Reading an antibody interface on ribosomal protein L20

A phenylalanine sits on a helix of bacterial 50S ribosomal protein L20, with an aspartate next door and a strip of aliphatic and charged side chains close by. That patch is the target here, and the binder is an antibody Fv.

The target sequence is: MRVLAYTALPSQAVIKAGQYAYRDRRQKKRQFRQLWIARINAAARQNGISYSKFINGLKKASVEIDRKILADIAVFDKIAFTALVEKAKAALA

The starting binder is: VH: QVQLVQSGAEVKKPGSSVKVSCKASGGSPSRNLISWVRQAPGQGLEYLGWIILVIGYAKYNEKFKGRVTITADKSTSTAYMELSSLRSEDTAVYYCARPSDDPDDGPFSLAYWGQGTMVTVSS VL: DVVMTQSPLSLPVTLGQPASISCRSSQSLLSWDGNNYLYWFQQRPGQSPRRLIYKASNRDSGVPDRFSGSGSGTDFTLKISRVEAEDVGVYYCMQGIQAPVTFGQGTKLEIK

Co-folded model of the target and the binder:
Amino acid sequence: MRVLAYTALPSQAVIKAGQYAYRDRRQKKRQFRQLWIARINAAARQNGISYSKFINGLKKASVEIDRKILADIAVFDKIAFTALVEKAKAALA
Amino acid sequence: QVQLVQSGAEVKKPGSSVKVSCKASGGSPSRNLISWVRQAPGQGLEYLGWIILVIGYAKYNEKFKGRVTITADKSTSTAYMELSSLRSEDTAVYYCARPSDDPDDGPFSLAYWGQGTMVTVSS
Amino acid sequence: DVVMTQSPLSLPVTLGQPASISCRSSQSLLSWDGNNYLYWFQQRPGQSPRRLIYKASNRDSGVPDRFSGSGSGTDFTLKISRVEAEDVGVYYCMQGIQAPVTFGQGTKLEIK
């Protein structure tokens, strides 16, 4: 007959697996945000402004646009991105 | 939760204009990039253009150059599509669409769609 | 413009059997971030389009697991493992990698 103490290990393995999946998801999200910021900064620099000034200028202009959308616009439509930069520059002036 | 509610059906004569509205609600305003798509009866989907609602920047498919105007009223979270010099071949259902609130979702993914607005152009 | 080509355009399927729809793009949909900006939509008769798959292989919430997307670069596939009566409609692929957004011609799925 097996002793009852041997049946507790599967619960701990399930708990650990859940914690790893949660942590892995958070790390991937942080890495994607870093990629978005790098892409936005590169595009902003090509338009004569830093990432920090670009974001601050958009805030001053009450322009609320998601970072992922900004990063995608920088690639998808550079003219649209330039329009956002001009909005930010005008608000900083 | 995200809802896109469009204005009602319209019957128009050739040579006139139509303006369709699309009110966005229930989602993050920072994700309101509104695309416009139409579908003629029995036909496929055709992209008209898009607008960044918060700044009013719009871009159009070159096929419709000079006839389509997309505008926004950010105080009401509403986008408008106006098509001028209407022809019978402009008879279609006109849809608006936008991305989801998922930050991994792209702006042109068309996650949510309006109910559609039938525009009939007949003499 | 990126040209999107679907095949077949008409797809009669026996209920409970698998279905497969091909989509080919005139240029790569693989972006800098390693994602393929390819999307699949279902349009049931009389309804607005509904997104099924985003970024080539990710199922939207509420989409049955019998739907799957695969492919990379220029060649993509939507599969339905067991077709149900509710799957009747037209299926479209779409690219969102560069302006303007473009769609495939559509594939009409019917129960035979």
């Amino acid at each position: 007959m097996r002793v009852l103490a041997y049946t507790a290990l599967p619960s701990q393995a399930v708990i650990k697996a859940g914690q790893y999946a949660y942590r892995d998801r958070r790390q991937k999200k942080r890495q994607f945000r870093q990629l978005w910021i790098a892409r936005i900064n590169a595009a902003a620099r090509q338009n004569g402004i830093s990432y920090s000034k670009f974001i601050n200028g958009l805030k001053k202009a009450s322009v609320e646009i998601d970072r992922k959308i900004l990063a995608d616009i920088a690639v998808f439509d550079k003219i649209a991105f330039t329009a956002l930069v001009e909005k930010a520059k005008a608000a900083l002036a | 939760q995200v809802q896109l509610v469009q204005s009602g059906a319209e019957v128009k004569k050739p040579g006139s204009s139509v303006k369709v509205s699309c009110k966005a609600s229930g989602g993050s305003p920072s994700r309101n990039l509104i695309s416009w798509v139409r579908q003629a009866p029995g036909q496929g989907l055709e992209y008209l253009g898009w607008i960044i609602l918060v700044i009013g920047y719009a871009k159009y498919n070159e096929k419709f150059k000079g006839r389509v105007t997309i505008t926004a009223d950010k105080s009401t979270s509403t986008a408008y599509m106006e098509l001028s010099s209407l022809r019978s071949e402009d008879t279609a259902v006109y849809y608006c669409a936008r991305p989801s609130d998922d930050p991994d979702d792209g702006p042109f993914s068309l996650a949510y769609w309006g109910q559609g607005t039938m525009v009939t152009v007949s003499s | 413009d990126v040209v999107m080509t679907q095949s077949p355009l008409s797809l009669p399927v026996t209920l409970g059997q698998p279905a497969s729809i091909s989509c080919r793009s005139s240029q790569s949909l693989l972006s800098w971030d390693g994602n393929n900006y390819l999307y699949w939509f279902q349009q049931r008769p009389g309804q607005s389009p509904r997104r099924l798959i985003y970024k080539a292989s990710n199922r939207d919430s509420g989409v049955p697991d019998r739907f799957s997307g695969s492919g990379s670069g220029t060649d993509f596939t939507l599969k339905i493992s067991r077709v149900e009566a509710e799957d009747v409609g037209v299926y479209y692929c779409m690219q969102g990698i560069q302006a303007p957004v473009t769609f495939g011609q559509g594939t009409k799925l019917e129960i035979k």

Every complex described is a computed model, and every binding outcome is a prediction drawn from such models, not a measurement. Residues are numbered sequentially along each chain, without an antibody numbering scheme. Each step makes one edit to the best design so far, called the incumbent, and is judged against it.

Does S to T at heavy-chain position 28 improve binding? No, predicted binding is neither better nor worse. Neither serine nor threonine makes lasting contact with the target from this spot in CDR-H1, so the extra methyl group has little to act on. The starting design remains the incumbent.

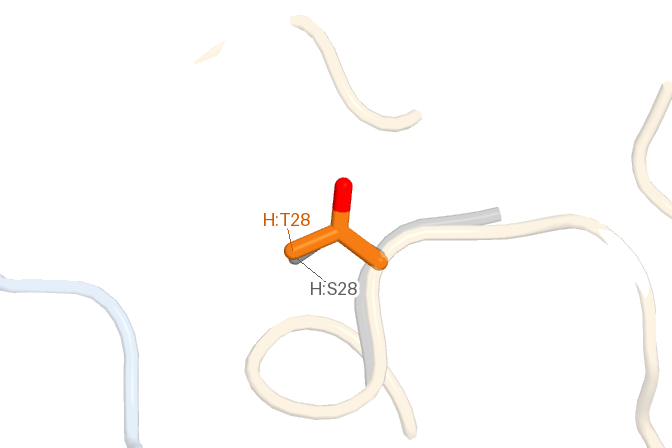
Heavy-chain S to T at position 28, with the old side chain gray and the new one orange; target residues, blue in other close-ups, are too distant to appear. These views use one predicted model apiece and draw its polar contacts as dashes; only those that persist from model to model count as bonds in the text.

True or false: would S in place of W at light-chain position 32 cost some binding? False; binding is predicted to be retained. In CDR-L1, the tryptophan rests against target R39, whereas serine hydrogen bonds to it. Light-chain S31 and D33 also pick up contacts with that arginine, which may make up for the missing ring. A tie leaves the incumbent in place.

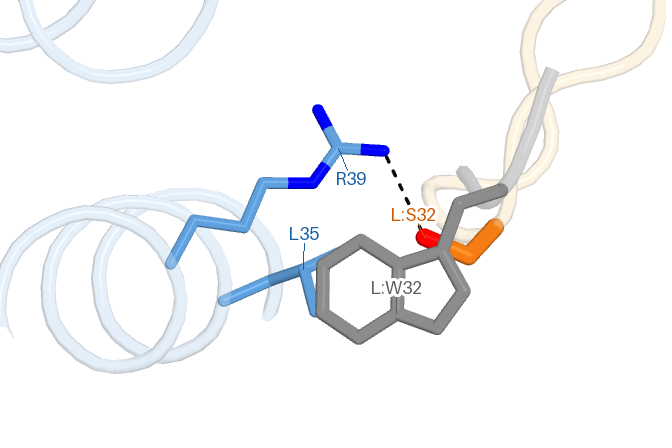
Light-chain W to S at position 32, with target L35 and R39.

Does S to N at heavy-chain position 30 loosen the binder's hold? No, the modelled hold is unaffected. This CDR-H1 serine lies along target loop residues E64, I65 and D66. Asparagine keeps E64 and I65, lets go of D66 and finds no hydrogen bond for its amide. Serine stays.

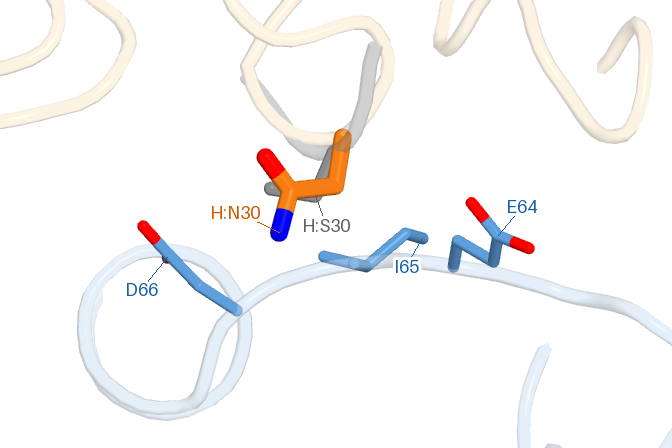
Heavy-chain S to N at position 30, with target E64, I65 and D66.

Is binding better after F to W at heavy-chain position 108, or not? Not better; the prediction is about the same. The CDR-H3 phenylalanine meets the target's own phenylalanine, F76. Tryptophan preserves that aromatic pairing and also reaches target D72 and I73, but the wider footprint brings no clear benefit and is not kept.

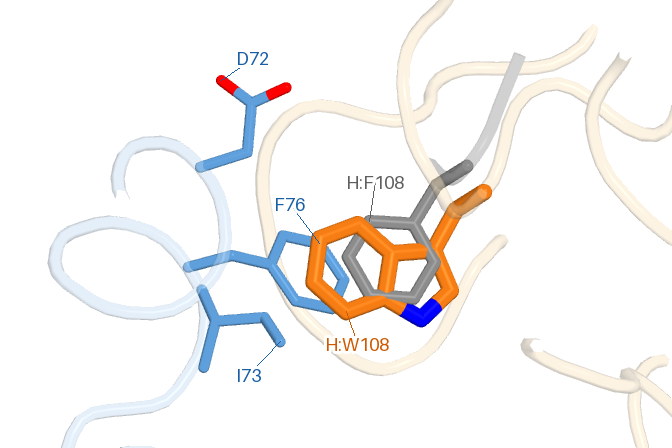
Heavy-chain F to W at position 108, with target D72, I73 and F76.

Does V to L at heavy-chain position 54 make a stronger binder? No, it is expected to bind about as well. The longer CDR-H2 side chain shifts from target V63 to E64. Elsewhere, light-chain Y37 gains a hydrogen bond to target D72, while heavy-chain I52 parts from target I73. These changes may cancel, and valine stays.

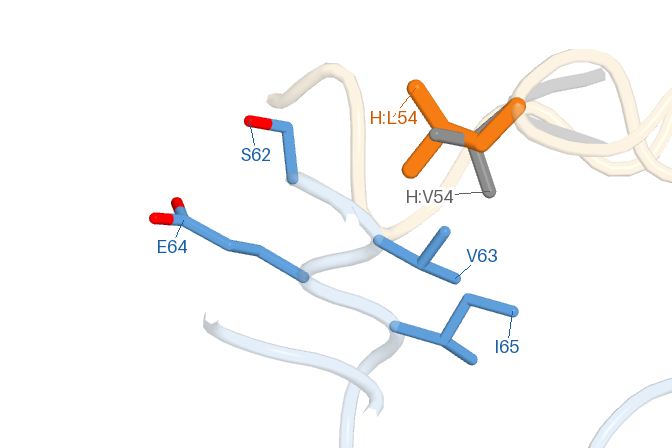
Heavy-chain V to L at position 54, with target S62, V63, E64 and I65.

Is R to N at heavy-chain position 31 worth making? Not for binding; no change is expected. The CDR-H1 arginine forms a salt bridge with target D66 and leans on I69, while asparagine only grazes I69. The contacts do not explain why giving up so much costs so little. The incumbent keeps its arginine.

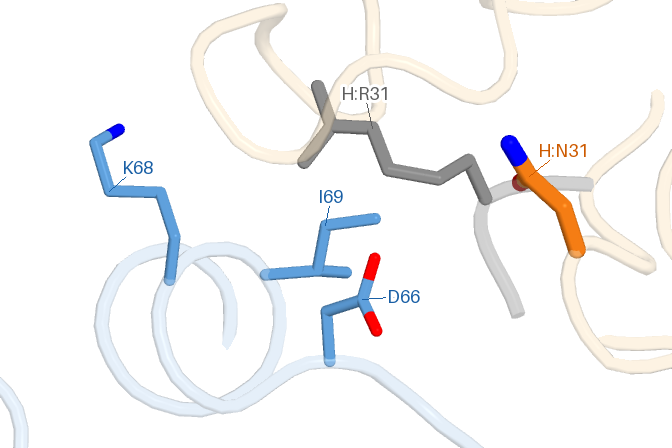
Heavy-chain R to N at position 31, with target D66, K68 and I69.

Is G to T at light-chain position 96 an improvement? No, computed binding neither rises nor falls. Glycine in CDR-L3 only skims target F76, and threonine does the same. Adding a side chain builds no real contact, and the edit is set aside.

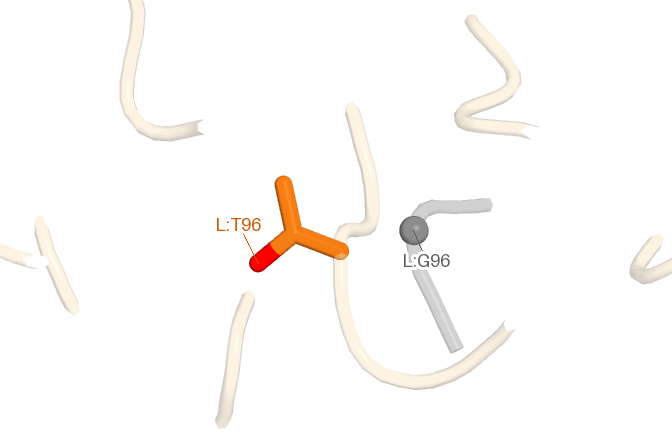
Light-chain G to T at position 96, with no target residue near enough to draw.

True or false: would Y to K at light-chain position 37 cost some binding? False; it gains binding in the prediction. The CDR-L1 tyrosine hydrogen bonds to target K68. Lysine puts a like charge near that residue, but also forms a salt bridge with target D72. Light-chain W32 gains contact with target A71 and a hydrogen bond to D72, while light-chain D33 comes close to the same acid. The new attractions plausibly outweigh the repulsions, and this variant becomes the incumbent.

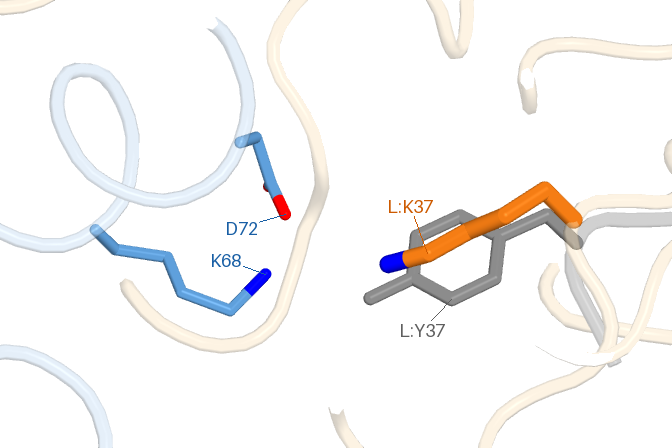
Light-chain Y to K at position 37, with target K68 and D72.

Does D to E at heavy-chain position 105 reduce the hold on the target? No, the predicted hold is much the same. The CDR-H3 aspartate has no stable partner on the target, and the longer glutamate just brushes target K68. The charges are complementary, but no salt bridge forms, and aspartate stays.

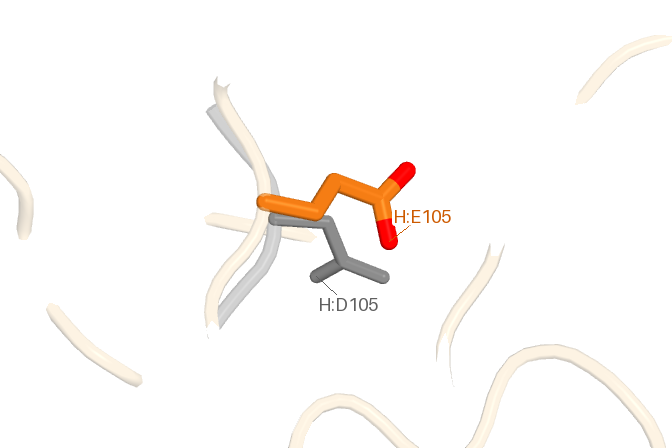
Heavy-chain D to E at position 105, with no target residue near enough to draw.

Is binding better after P to L at heavy-chain position 103? Not better; it is modelled as unchanged. This CDR-H3 proline sits against target W36. Leucine trades that for glancing contacts with target W36, D66 and K68, apparently an even exchange. The edit is not carried forward.

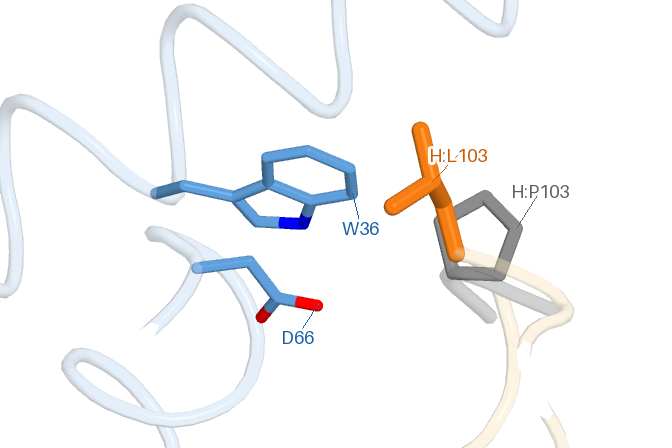
Heavy-chain P to L at position 103, with target W36 and D66.

Is the variant with A to L at light-chain position 99 a stronger binder? Yes, it is predicted to be stronger. The local contacts do not explain why: the CDR-L3 alanine lies against target F76 and D77 and makes a backbone hydrogen bond with F76, whereas leucine hardly reaches either.

Other contacts shift too. Heavy-chain L33 settles against target I69 and heavy-chain Y57 against target D77, while heavy-chain R31, I52 and P103 lose packing with target D66, I73 and W36, respectively. The bulkier residue may favor a different seating of the whole Fv. Light-chain L99 joins K37 in the incumbent.

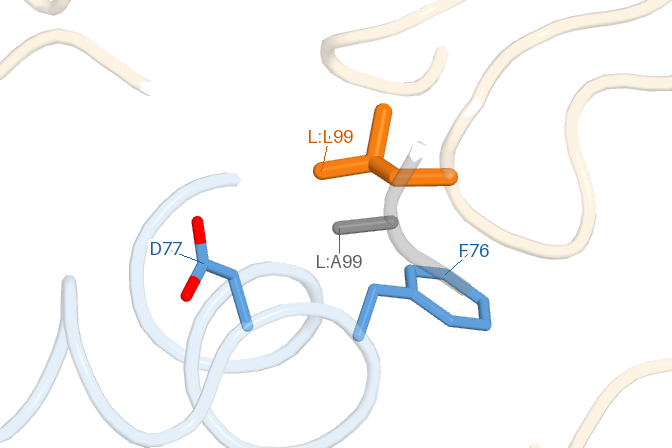
Light-chain A to L at position 99, with target F76 and D77.

Is F to W at heavy-chain position 108 worth making on this incumbent? Not for binding, which is expected to stay level. Tryptophan holds on to target F76 and adds D72, and light-chain W32 and I97 also close in on F76. Once again, extra contact does not translate into a better design, so phenylalanine remains.

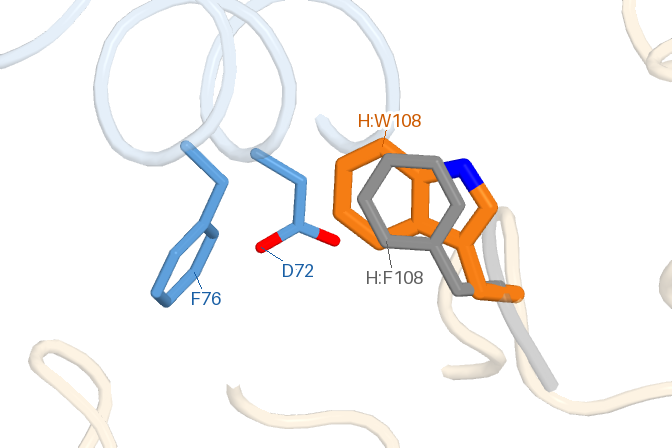
Heavy-chain F to W at position 108, with target D72 and F76.

Does Y to I at heavy-chain position 57 represent an improvement? No, it is a large regression in predicted binding. The CDR-H2 tyrosine hydrogen bonds to target D77 and lies across D77, I79, A80 and A83. Isoleucine keeps A80 and A83 and adds L84, but loses D77 and I79.

New packing by heavy-chain I52 and K59 does not rescue it. Tyrosine probably suits this spot because it offers both a broad ring for the helix surface and a hydroxyl for the acid, though this edit cannot separate the two roles. It stays.

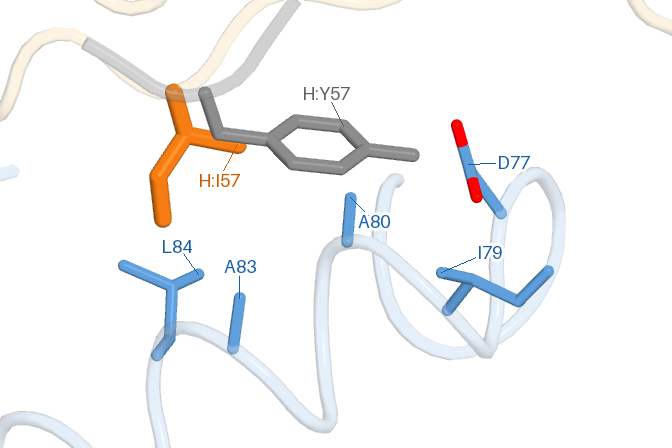
Heavy-chain Y to I at position 57, with target D77, I79, A80, A83 and L84.

True or false: would F to K at heavy-chain position 108 cost some binding? True, the models predict a loss. Lysine still lies against target F76, but heavy-chain W50 moves from target I73 to F76, and heavy-chain K74 loses a hydrogen bond to the backbone of target S62. Since tryptophan is tolerated here, the likely lesson is that F76 prefers an aromatic neighbor to a flexible, charged one. The incumbent stands.

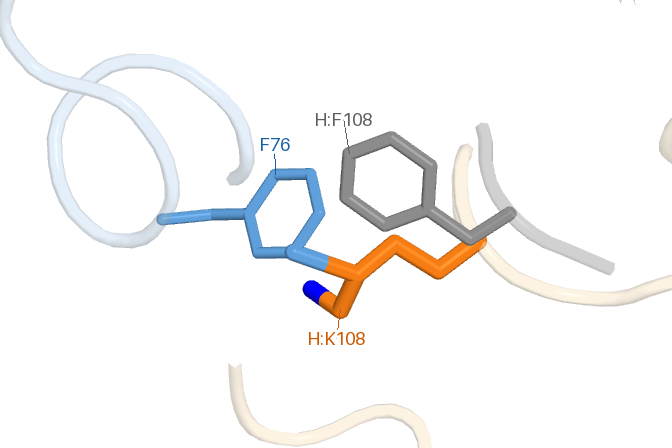
Heavy-chain F to K at position 108, with target F76.

Does S to G at heavy-chain position 30 weaken the hold? No, the computed hold becomes firmer. Serine rests on target E64 and I65, and glycine only grazes them. Heavy-chain V54 also leaves target V63, and the hydrogen bond from heavy-chain K74 to target S62 disappears, so the contacts offer no explanation. Glycine may allow CDR-H1 a backbone shape less accessible to serine or asparagine. The edit enters the incumbent.

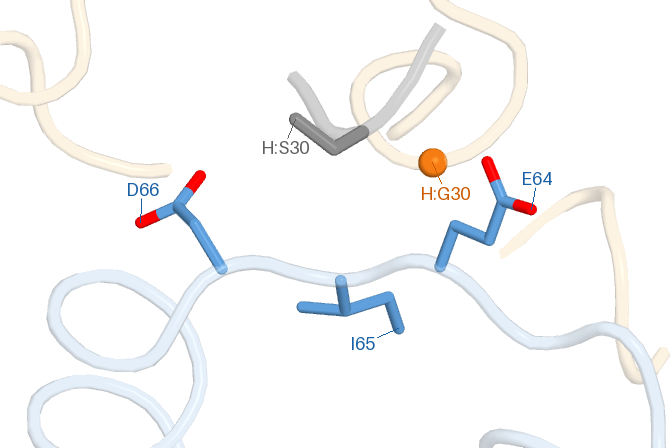
Heavy-chain S to G at position 30, with target E64, I65 and D66.

Is binding better after W to S at light-chain position 32 on this incumbent, or not? It is not; the prediction is worse. The tryptophan now spreads over target W36, R39, A71, D72 and V75 and hydrogen bonds to D72. Serine offers only a hydrogen bond to R39, and light-chain D33 loses its packing against target K68. The same edit is neutral in the starting design, probably because the ring has much less to lose there. Tryptophan stays.

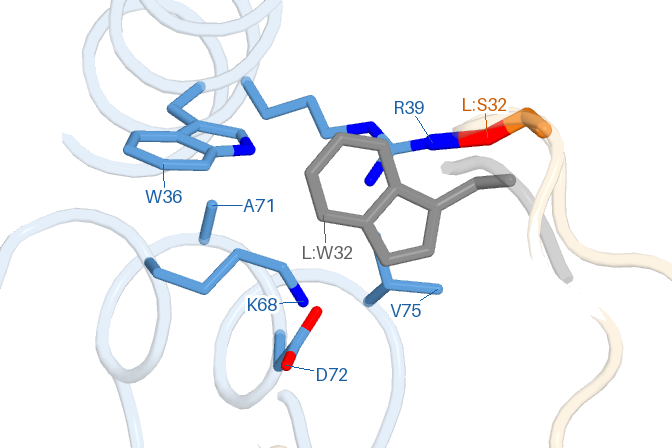
Light-chain W to S at position 32, with target W36, R39, K68, A71, D72 and V75.

Does W to H at light-chain position 32 give a stronger binder? No, a weaker one is predicted. Histidine gives up the tryptophan's broad footprint for a faint touch on target R39, and light-chain D33 again loses packing with target K68. Although aromatic and able to hydrogen bond, histidine seems too small or too polar to replace the indole. It is not kept.

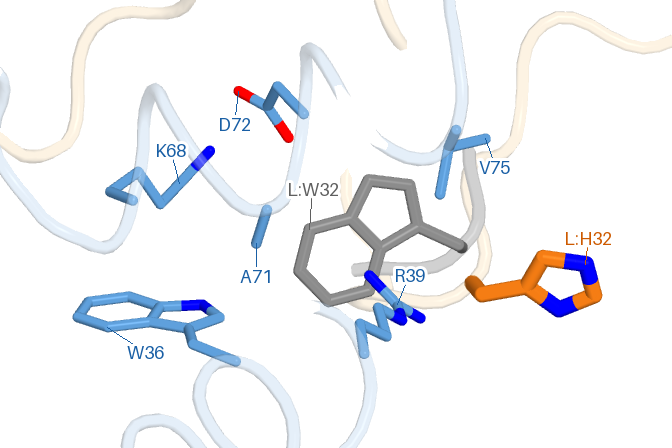
Light-chain W to H at position 32, with target W36, R39, K68, A71, D72 and V75.

Is D to F at light-chain position 33 worth making? Probably not; binding is predicted to fall sharply. The CDR-L1 aspartate forms a salt bridge with target K68, despite lying near the like charge of target D72. Phenylalanine exchanges this for contact with target W36 and A71. Next door, light-chain W32 loses target V75 and D72, hydrogen bond included. The damage likely combines a broken charge pair with a displaced tryptophan, and aspartate stays.

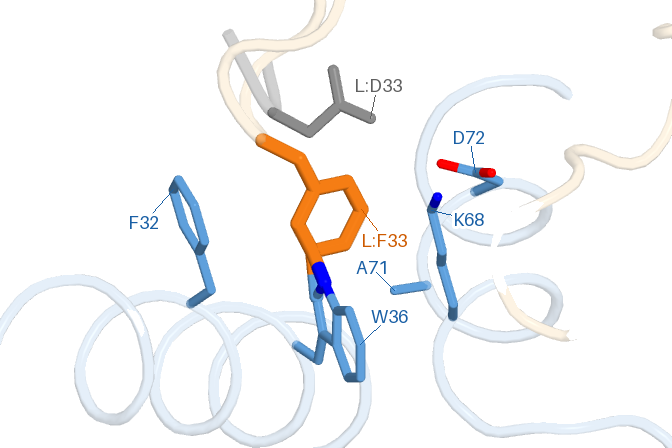
Light-chain D to F at position 33, with target F32, W36, K68, A71 and D72.

The best design of the series carries Y to K at light-chain position 37, A to L at light-chain position 99 and S to G at heavy-chain position 30. Its predicted binding is far better than that of the start, and its interface is modelled with moderate confidence.

Its sequence is: VH: QVQLVQSGAEVKKPGSSVKVSCKASGGSPGRNLISWVRQAPGQGLEYLGWIILVIGYAKYNEKFKGRVTITADKSTSTAYMELSSLRSEDTAVYYCARPSDDPDDGPFSLAYWGQGTMVTVSS VL: DVVMTQSPLSLPVTLGQPASISCRSSQSLLSWDGNNKLYWFQQRPGQSPRRLIYKASNRDSGVPDRFSGSGSGTDFTLKISRVEAEDVGVYYCMQGIQLPVTFGQGTKLEIK

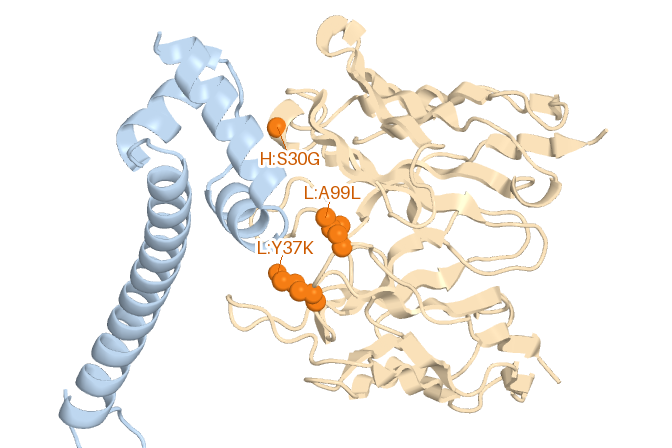
The final complex, with the target pale blue, the binder pale orange and the side chains that differ from the start as orange spheres.

What does this target want from a binder? The predictions favor aromatic side chains at three places: tyrosine at heavy-chain 57, spanning target D77 and the following helix; phenylalanine or tryptophan at heavy-chain 108, against target F76; and tryptophan at light-chain 32, when it can reach from target W36 and R39 across to D72 and V75. Heavy-chain L33, W50, I55 and P107 add nonpolar contact in the model, though no step tests them.

Around target K68 and D72, the predictions favor aspartate at light-chain 33 and lysine at light-chain 37, although the lysine's salt bridge does not persist in the final model. Heavy-chain K59 and R31 pair with target D77 and D66, but the first is untested and the second appears replaceable in the starting design. Leucine at light-chain 99 and glycine at heavy-chain 30 are favored too, for reasons their direct contacts do not reveal.

The edits to avoid, by these predictions, are isoleucine at heavy-chain 57 and phenylalanine at light-chain 33 above all, followed by lysine at heavy-chain 108 and smaller polar replacements for a well-seated light-chain W32.